# Reshaping a minibinder for a Bacillus peptidase

The starting design is an 85-residue minibinder that rests two helices and its tail against a Bacillus peptidase.

Target sequence: MNEKERMQKNIVDGIITAFNKLRVSIGDKCAYTSYLTKELLQKKYGINAELKAGELIFNPMILPLVYRWDPPYEFHMWVKLDDEIIDIAPVGLTQRQEFEDGGVYFKYRDVCIPVVWEKNPYDGRRYSEVENGVKQIEPPVDEDIYQKLYQCASDFIDECNNRLK

Starting design: SKEEMKELMRPLYQGNITEENIEKVQAIVATVEDQSDPDVIKLKEYLEKTKEKVRRTGGKLTEEEKFEFANRVLKLWVKKLGLNR

A model of the two together, with the target as the first chain:
């Protein structure tokens, strides 16, 4: 596993682990995962990435779910690093109430939604950036929860990096 | 490699379920350390059955069958090959 792949693994695993340990639902927390990704890249690897906000359209054959631009009620947020899209939160979408018995997405409850960290998402989902969209979205509003998630993910990454020394 | 797995998923999500692509999936599944894992065994059986169906029908899978194939492959790769982790 090369250095880039190790960094990607450490950040993705760190964030998912933090949400699991703190028992915070990840699937509806795209702003949290985006801010965490940007901060962890900067603090752990010295890499500067951009926040993006806008719309996300899944491939309707896989999941007919659309995130339309209607902040604060509906939007999507992700990270851009060079030409790559980074988007972690959707892995937990099927844990949402809409996927439970009686929900509008119950048919899709067994869909596996991958992490995106690539230029062209291989599951065919499409991102549409809204110009200056990030400025229209409030950052993670619960600062205490954000800092706990950050610290947990940060500790995970530090431990991973120490094992390799 | 994760990149190899991602690039193979791309045609699968486009509905391109061919004998060649199924054989590439089989090769990757064979790399799983625990070949006695029930999930691995189930997927291996599913891959063989699907390959036989593709041969017999000339690739005539329904859209639901194509989606199920891609989804089951991705699930194993996530759970046993660390694709998302």
């Amino acid at each position: 596993m090369n250095e880039k792949e190790r960094m990607q693994k450490n950040i993705v695993d760190g964030i998912i682990t933090a949400f699991n340990k703190l028992r915070v639902s990840i699937g509806d927390k795209c702003a949290y995962t985006s801010y965490l990704t940007k901060e962890l890249l900067q603090k752990k690897y010295g890499i500067n990435a951009e926040l993006k906000a806008g719309e996300l359209i899944f491939n309707p054959m896989i999941l007919p779910l659309v995130y339309r631009w209607d902040p604060p009620y509906e939007f999507h947020m992700w990270v851009k690093l060079d030409d790559e899209i980074i988007d972690i939160a959707p892995v937990g979408l099927t844990q949402r109430q809409e996927f439970e018995d009686g929900g509008v997405y119950f048919k899709y409850r067994d869909v596996c939604i991958p992490v995106v960290w690539e230029k062209n998402p291989y599951d065919g989902r499409r991102y549409s950036e809204v110009e200056n969209g990030v400025k229209q979205i409030e950052p993670p509003v619960d600062e205490d929860i954000y800092q706990k998630l950050y610290q947990c993910a940060s500790d995970f990454i530090d431990e991973c990096n120490n094992r390799l020394k | 490699s994760k990149e190899e797995m991602k690039e193979l998923m791309r045609p699968l999500y486009q509905g391109n379920i061919t004998e060649e692509n199924i054989e590439k999936v089989q090769a990757i599944v064979a790399t799983v350390e625990d070949q006695s894992d029930p999930d691995v065994i189930k997927l291996k059986e599913y891959l063989e059955k699907t390959k036989e169906k593709v041969r017999r029908t000339g690739g005539k899978l329904t859209e639901e069958e194509k989606f199920e194939f891609a989804n089951r492959v991705l699930k194993l790769w996530v759970k046993k090959l660390g694709l998302n982790r």

All structures and outcomes here come from computation, not from experiment. Residues belong to the binder unless marked as the target's.

From helix 1, Lys6, Met9, Arg10 and Tyr13 gather around target Tyr122. From helix 4, Phe67, Asn71, Leu74 and Lys75 line the target loop running from Asp110 to Pro114. In the tail, Asn84 meets target Val115 and Arg85 pairs with target Asp13.

## Variant 1

Is this binder improved by p.Arg10Tyr and p.Lys75Met? It appears not; predicted binding worsens sharply.

Arg10 and Lys75 originally hydrogen-bond to the backbone of target Asn120 and Asp110, respectively. Removing both long, positive donors may loosen both helices, but the variant has no reliable placement from which to read new contacts.

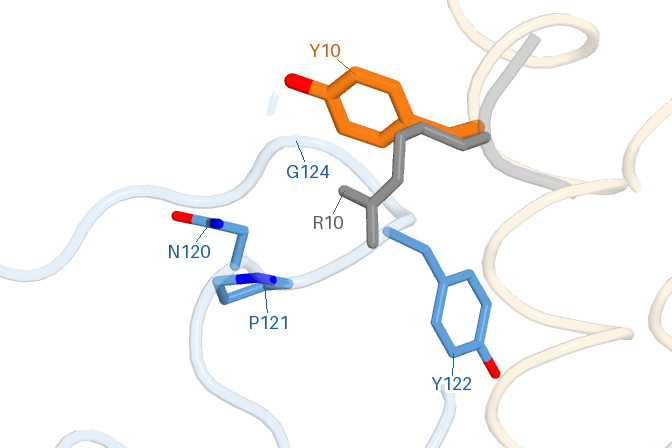
The swap p.Arg10Tyr is overlaid on the earlier pose near target Asn120 and Tyr122, with the old side chain gray, the new one orange and target residues blue. Dashes in these pictures mark polar contacts in a single prediction; only those that persist from model to model count as bonds in the text.

## Variant 2

Is p.Leu83Tyr with p.Asn84Phe something I'd regret ordering? Probably; modelled binding gets worse.

Leu83 only grazes target Tyr122, but Asn84 lies against target Pro114 and Val115 and hydrogen-bonds to the latter's backbone. Neither aromatic replacement finds a lasting contact. Lys6 gains a bond to the backbone of target Trp117, apparently too little to compensate.

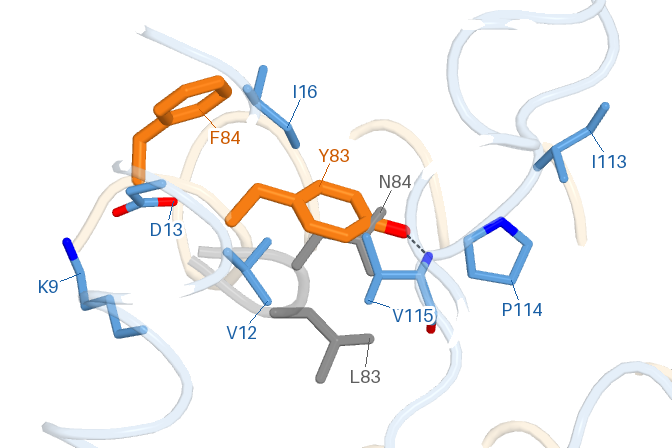
The swaps p.Leu83Tyr and p.Asn84Phe appear near target Asp13, Pro114 and Val115, with the old binder overlaid on the new pose.

## Variant 3

Do p.Arg10Asn, p.Asn71Asp and p.Leu83Ala disrupt association with the target? Yes, severe disruption is predicted.

No dependable pose emerges. Asn71 normally hydrogen-bonds to the backbone of target Asp110 and Cys112; aspartate lacks the amide donor and puts negative charge beside an acidic residue. Shortening Arg10 could matter just as much, while Leu83 has little contact to lose.

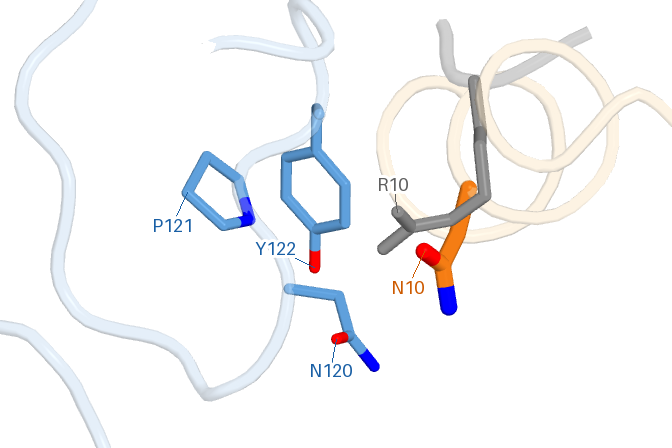
The swap p.Arg10Asn is shown with target Asn120, Pro121 and Tyr122.

## Variant 4

Is the binder improved by p.Arg10Val and p.Glu63Phe? It appears not; computed binding is far weaker.

Glu63 merely brushes target Met61, so suspicion falls on position 10, where valine's side chain cannot reproduce the hydrogen bond to target Asn120. With the pose uncertain, the new phenylalanine cannot be cleared either.

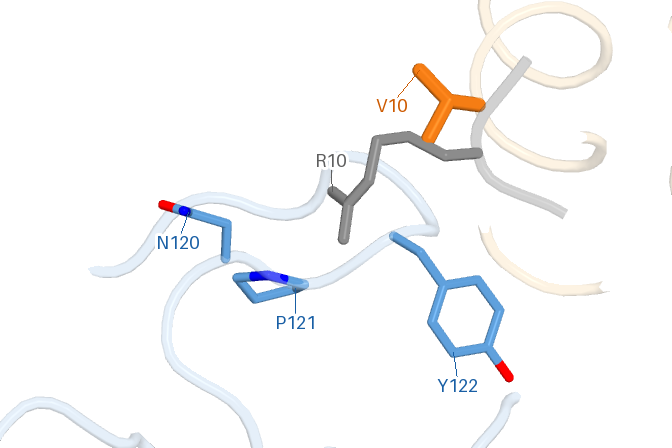
The swap p.Arg10Val is shown with target Asn120, Pro121 and Tyr122.

## Variant 5

Would I regret ordering p.Ala70Thr? No, it improves predicted binding.

Threonine adds a hydroxyl and a methyl group on helix 4. Neither the old nor the new residue touches the target consistently, so the contacts do not explain the gain. This variant replaces the starting sequence as the working design.

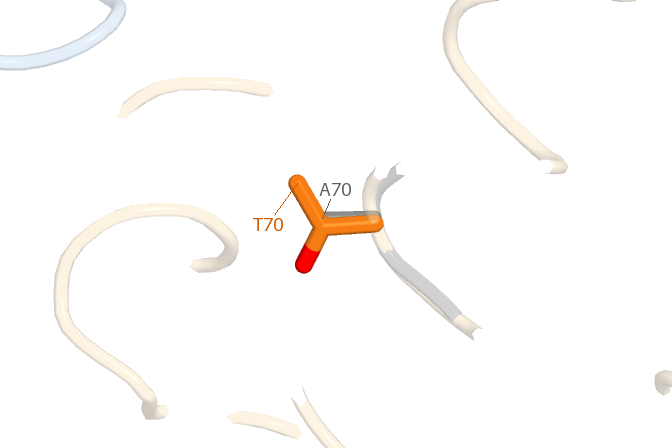
The swap p.Ala70Thr is shown with no target residue near enough to draw.

## Variant 6

Do p.Met9Leu, p.Arg10Glu and p.Asn84Glu disrupt association? Yes, modelled association suffers greatly.

Met9 and Arg10 both lean on target Tyr122 in the working design, and Asn84 holds the backbone of target Val115. The variant cannot be placed with confidence. Reversing the charge at position 10, near a target loop containing Asp123, is one plausible cause.

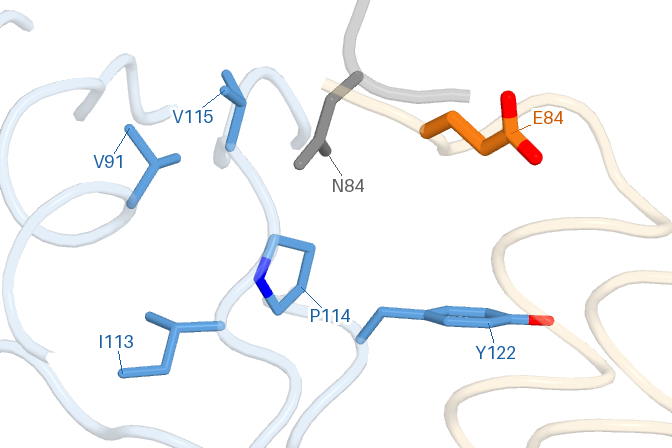
The swap p.Asn84Glu is shown with target Pro114, Val115 and Tyr122.

## Variant 7

Is the binder improved by p.Arg10His and p.Arg85Val? It appears not; expected binding falls steeply.

Histidine is probably too short to replace Arg10 at target Asn120, and valine cannot form Arg85's salt bridge with target Asp13. No trustworthy pose shows what the replacements do instead.

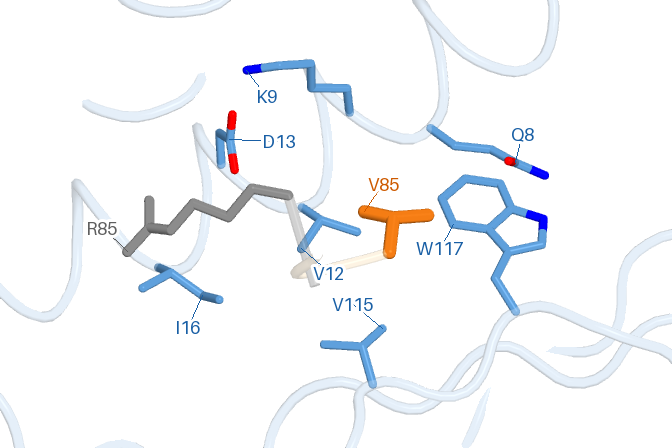
The swap p.Arg85Val is overlaid on the earlier pose near target Val12, Asp13 and Ile16.

## Variant 8

Would I regret ordering p.Lys6Met, p.Phe67Trp and p.Leu74Phe? Probably; predicted binding gets much worse.

Trp67 keeps phenylalanine's contacts, reaches target Tyr108 and hydrogen-bonds to the backbone of target Met61 and Ile62. Phe74 keeps leucine's partners. However, Met6 gives up the salt bridge to target Glu118, Met9 leaves target Tyr122, and Arg85 stops resting against target Asp13. These losses, or crowding from two larger rings, may outweigh the added contacts.

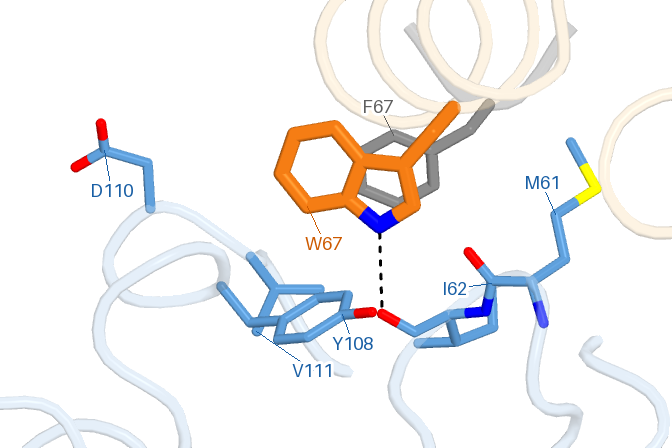
The swap p.Phe67Trp is shown with target Met61, Ile62, Tyr108 and Val111.

## Variant 9

Do p.Arg10Val, p.Tyr13Thr and p.Glu63Asp disrupt association? Yes, the computed loss is large.

Tyr13's ring spans target Ile62, Tyr122 and Asp123, a surface that threonine is unlikely to cover. Losing it alongside Arg10 probably matters more than shortening peripheral Glu63, although the new contacts remain unresolved.

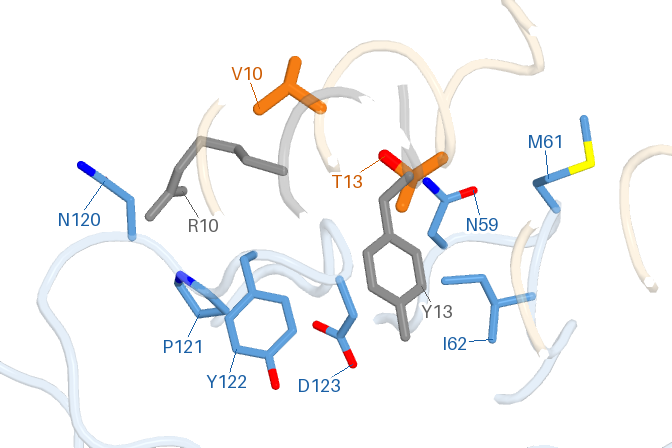
The swaps p.Tyr13Thr and p.Arg10Val are shown with target Ile62, Asn120, Tyr122 and Asp123.

## Variant 10

Is the binder improved by p.Arg10Gln, p.Leu74Tyr and p.Val78Ala? It appears not; modelled binding is far poorer.

Leu74 and Val78 cover target Cys112 in the working design, whereas the variant finds no convincing position. Tyrosine may crowd that loop, and glutamine, though a hydrogen-bond donor, lacks Arg10's reach and charge.

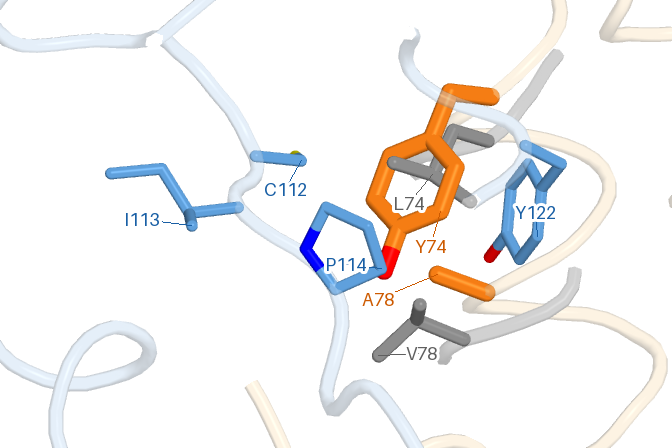
The swaps p.Leu74Tyr and p.Val78Ala are shown with target Cys112, Pro114 and Tyr122.

## Variant 11

Is p.Arg10Leu with p.Glu63Ile an order I'd regret? Probably; binding is expected to be much weaker.

Leucine might mimic arginine's hydrocarbon stem against target Tyr122, but its side chain offers no hydrogen bond to target Asn120. This suggests that hydrophobic bulk is insufficient here, though the second swap and an uncertain pose leave room for doubt.

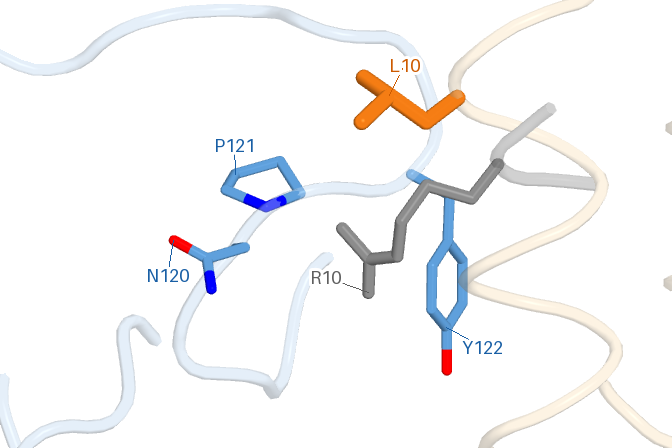
The swap p.Arg10Leu is shown with target Asn120, Pro121 and Tyr122.

## Variant 12

Does p.Phe67Ile disrupt association? Yes, predicted association weakens.

Phe67 lies against target Ile62 and Val111, bridging two loops. Isoleucine touches only target Met61, and a new backbone hydrogen bond from Tyr13 to target Asn59 does not make up the difference. Since both side chains are hydrophobic, the ring's reach and flat shape seem to matter.

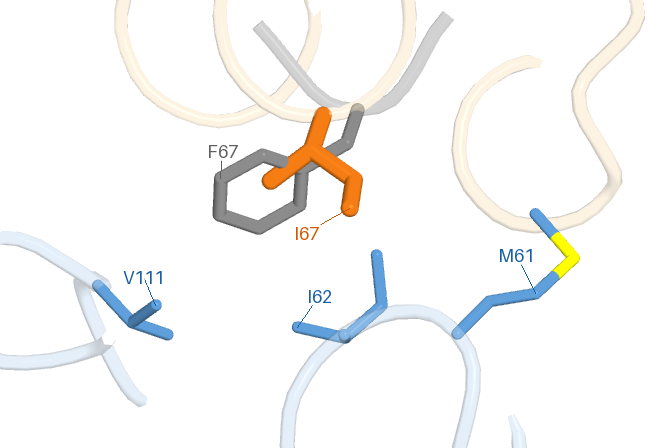
The swap p.Phe67Ile is shown with target Met61, Ile62 and Val111.

## Variant 13

Is the binder improved by p.Phe67Tyr and p.Leu74Ala? It appears so; computed binding strengthens.

Tyr67 retains target Ile62 and Val111 and adds target Tyr108, while Ala74 keeps target Cys112 but releases target Pro114. Thr70 now meets target Ile62, Tyr13 gains a backbone hydrogen bond to target Asn59, and Lys75 trades its bond to the backbone of target Asp110 for a salt bridge.

A smaller residue at 74 may let helix 4 settle differently, but neither swap can be credited alone. Both enter the working design.

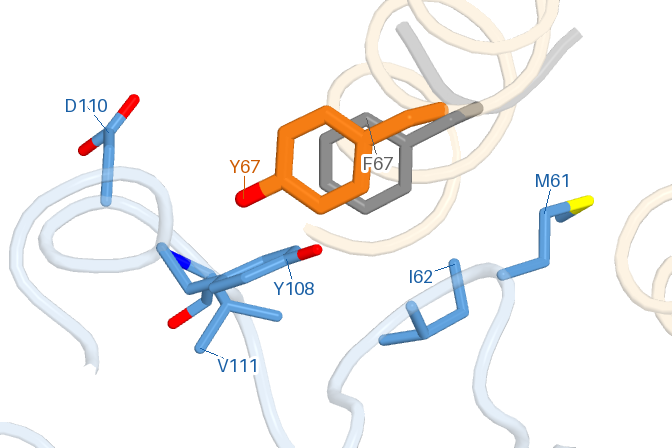
The swap p.Phe67Tyr is shown with target Ile62, Tyr108 and Val111.

## Variant 14

Would I regret ordering p.Lys42Glu, p.Leu76Phe and p.Trp77Phe? No, together they improve predicted binding.

Position 42 lies on helix 3 and the others on helix 4, and none holds a target contact before or after. Asn84 gains a hydrogen bond to target Tyr122, perhaps through repacking within the binder, though the contacts do not reveal the cause. All three swaps carry forward.

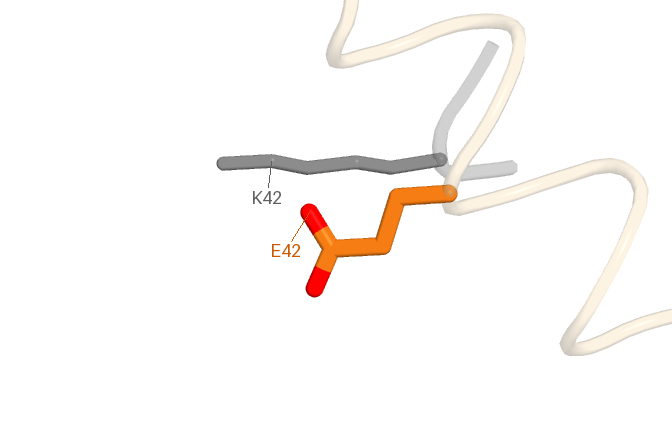
The swap p.Lys42Glu is shown with no target residue within drawing range.

## Variant 15

Do p.Tyr13Val and p.Leu83Phe disrupt association? Yes, modelled association is badly disrupted.

Tyr13 and Leu83 both touch target Tyr122 in the working design, and Tyr13 also reaches target Asn59, Ile62 and Asp123. Valine probably leaves a gap, and phenylalanine may crowd the tail, but there is no credible pose to check.

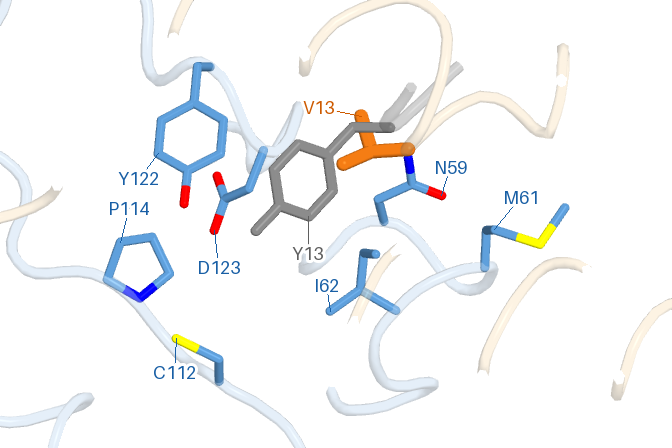
The swap p.Tyr13Val is shown with target Asn59, Ile62, Tyr122 and Asp123.

## Variant 16

Is the binder improved by p.Tyr67Leu? It appears not; predicted binding drops sharply.

Leucine keeps target Ile62 but loses target Tyr108. Nearby, Thr70 comes away from target Ile62, and Asn71 loses its bond to the backbone of target Asp110. The ring at 67 therefore seems to support its neighbours' contacts as well as its own.

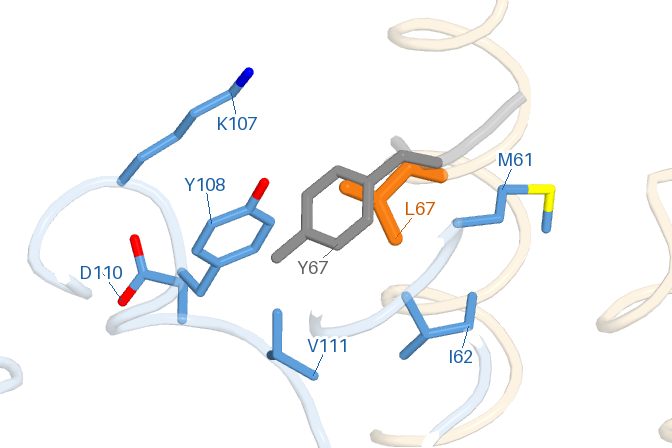
The swap p.Tyr67Leu is shown with target Ile62, Tyr108 and Asp110.

## Variant 17

Is p.Asn84Gly something I'd regret ordering? Not really; computed binding is about the same.

Asn84 hydrogen-bonds to target Val115 and Tyr122, whereas glycine only skims target Val12 and Val115. Those bonds appear dispensable, so the setback in variant 2 may owe more to its bulky rings. The working design keeps Asn84.

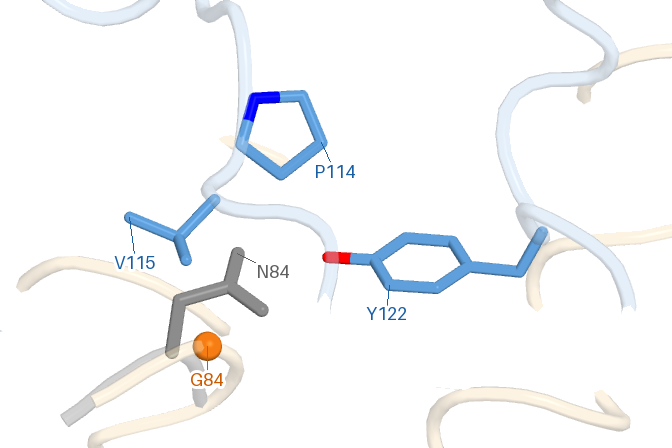
The swap p.Asn84Gly is shown with target Pro114, Val115 and Tyr122.

## Variant 18

Do p.Arg10Leu, p.Gln14Gly and p.Asn71Tyr disrupt association? Yes, the predicted damage is severe.

The swaps remove the side chains that grip the target backbone at Asn120, Asp110 and Cys112, and no clear binding arrangement remains. Gln14 hardly reaches target Met61, but glycine there could also destabilize helix 1.

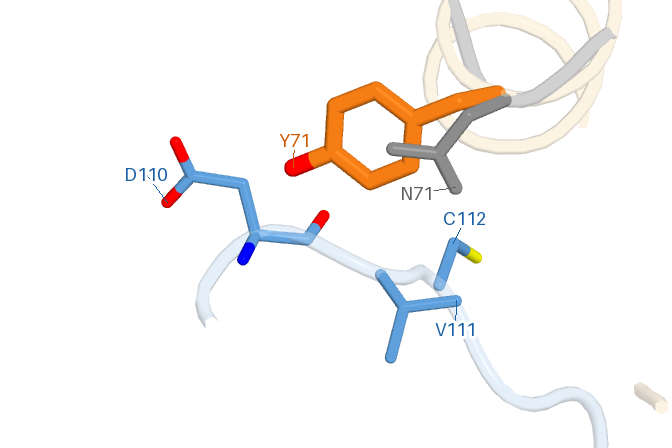
The swap p.Asn71Tyr is overlaid on the earlier pose near target Asp110, Val111 and Cys112.

## What the target asks of a binder

The best design is variant 14, predicted to bind far better than the start and placed on the target with confidence. It carries p.Lys42Glu, p.Phe67Tyr, p.Ala70Thr, p.Leu74Ala, p.Leu76Phe and p.Trp77Phe.

Final design: SKEEMKELMRPLYQGNITEENIEKVQAIVATVEDQSDPDVIELKEYLEKTKEKVRRTGGKLTEEEKYEFTNRVAKFFVKKLGLNR

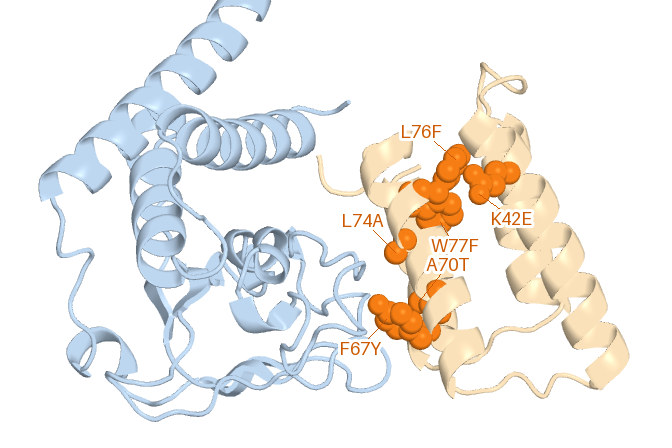
The final complex shows the target in pale blue and the binder in pale orange, with side chains changed from the start as orange spheres.

On helix 1, the predictions favor surrounding target Tyr122 with Met9, Arg10 and Tyr13, while Lys6 pairs with target Glu118. Every variant lacking the long, positive donor at 10 or the ring at 13 fares far worse, although neither is ever swapped alone.

On helix 4, they favor an aromatic ring at 67, with the best result from tyrosine against target Ile62 and Tyr108, paired with a small alanine at 74. Threonine helps at 70, the amide of Asn71 holds the target backbone, and Lys75 and Val78 cover target Cys112. In the tail, position 84 tolerates glycine.

The predictions argue most directly against isoleucine or leucine at 67. From combined swaps, they also caution against replacing Arg10, Tyr13 or Asn71, and against bulky rings at 74, 83 or 84.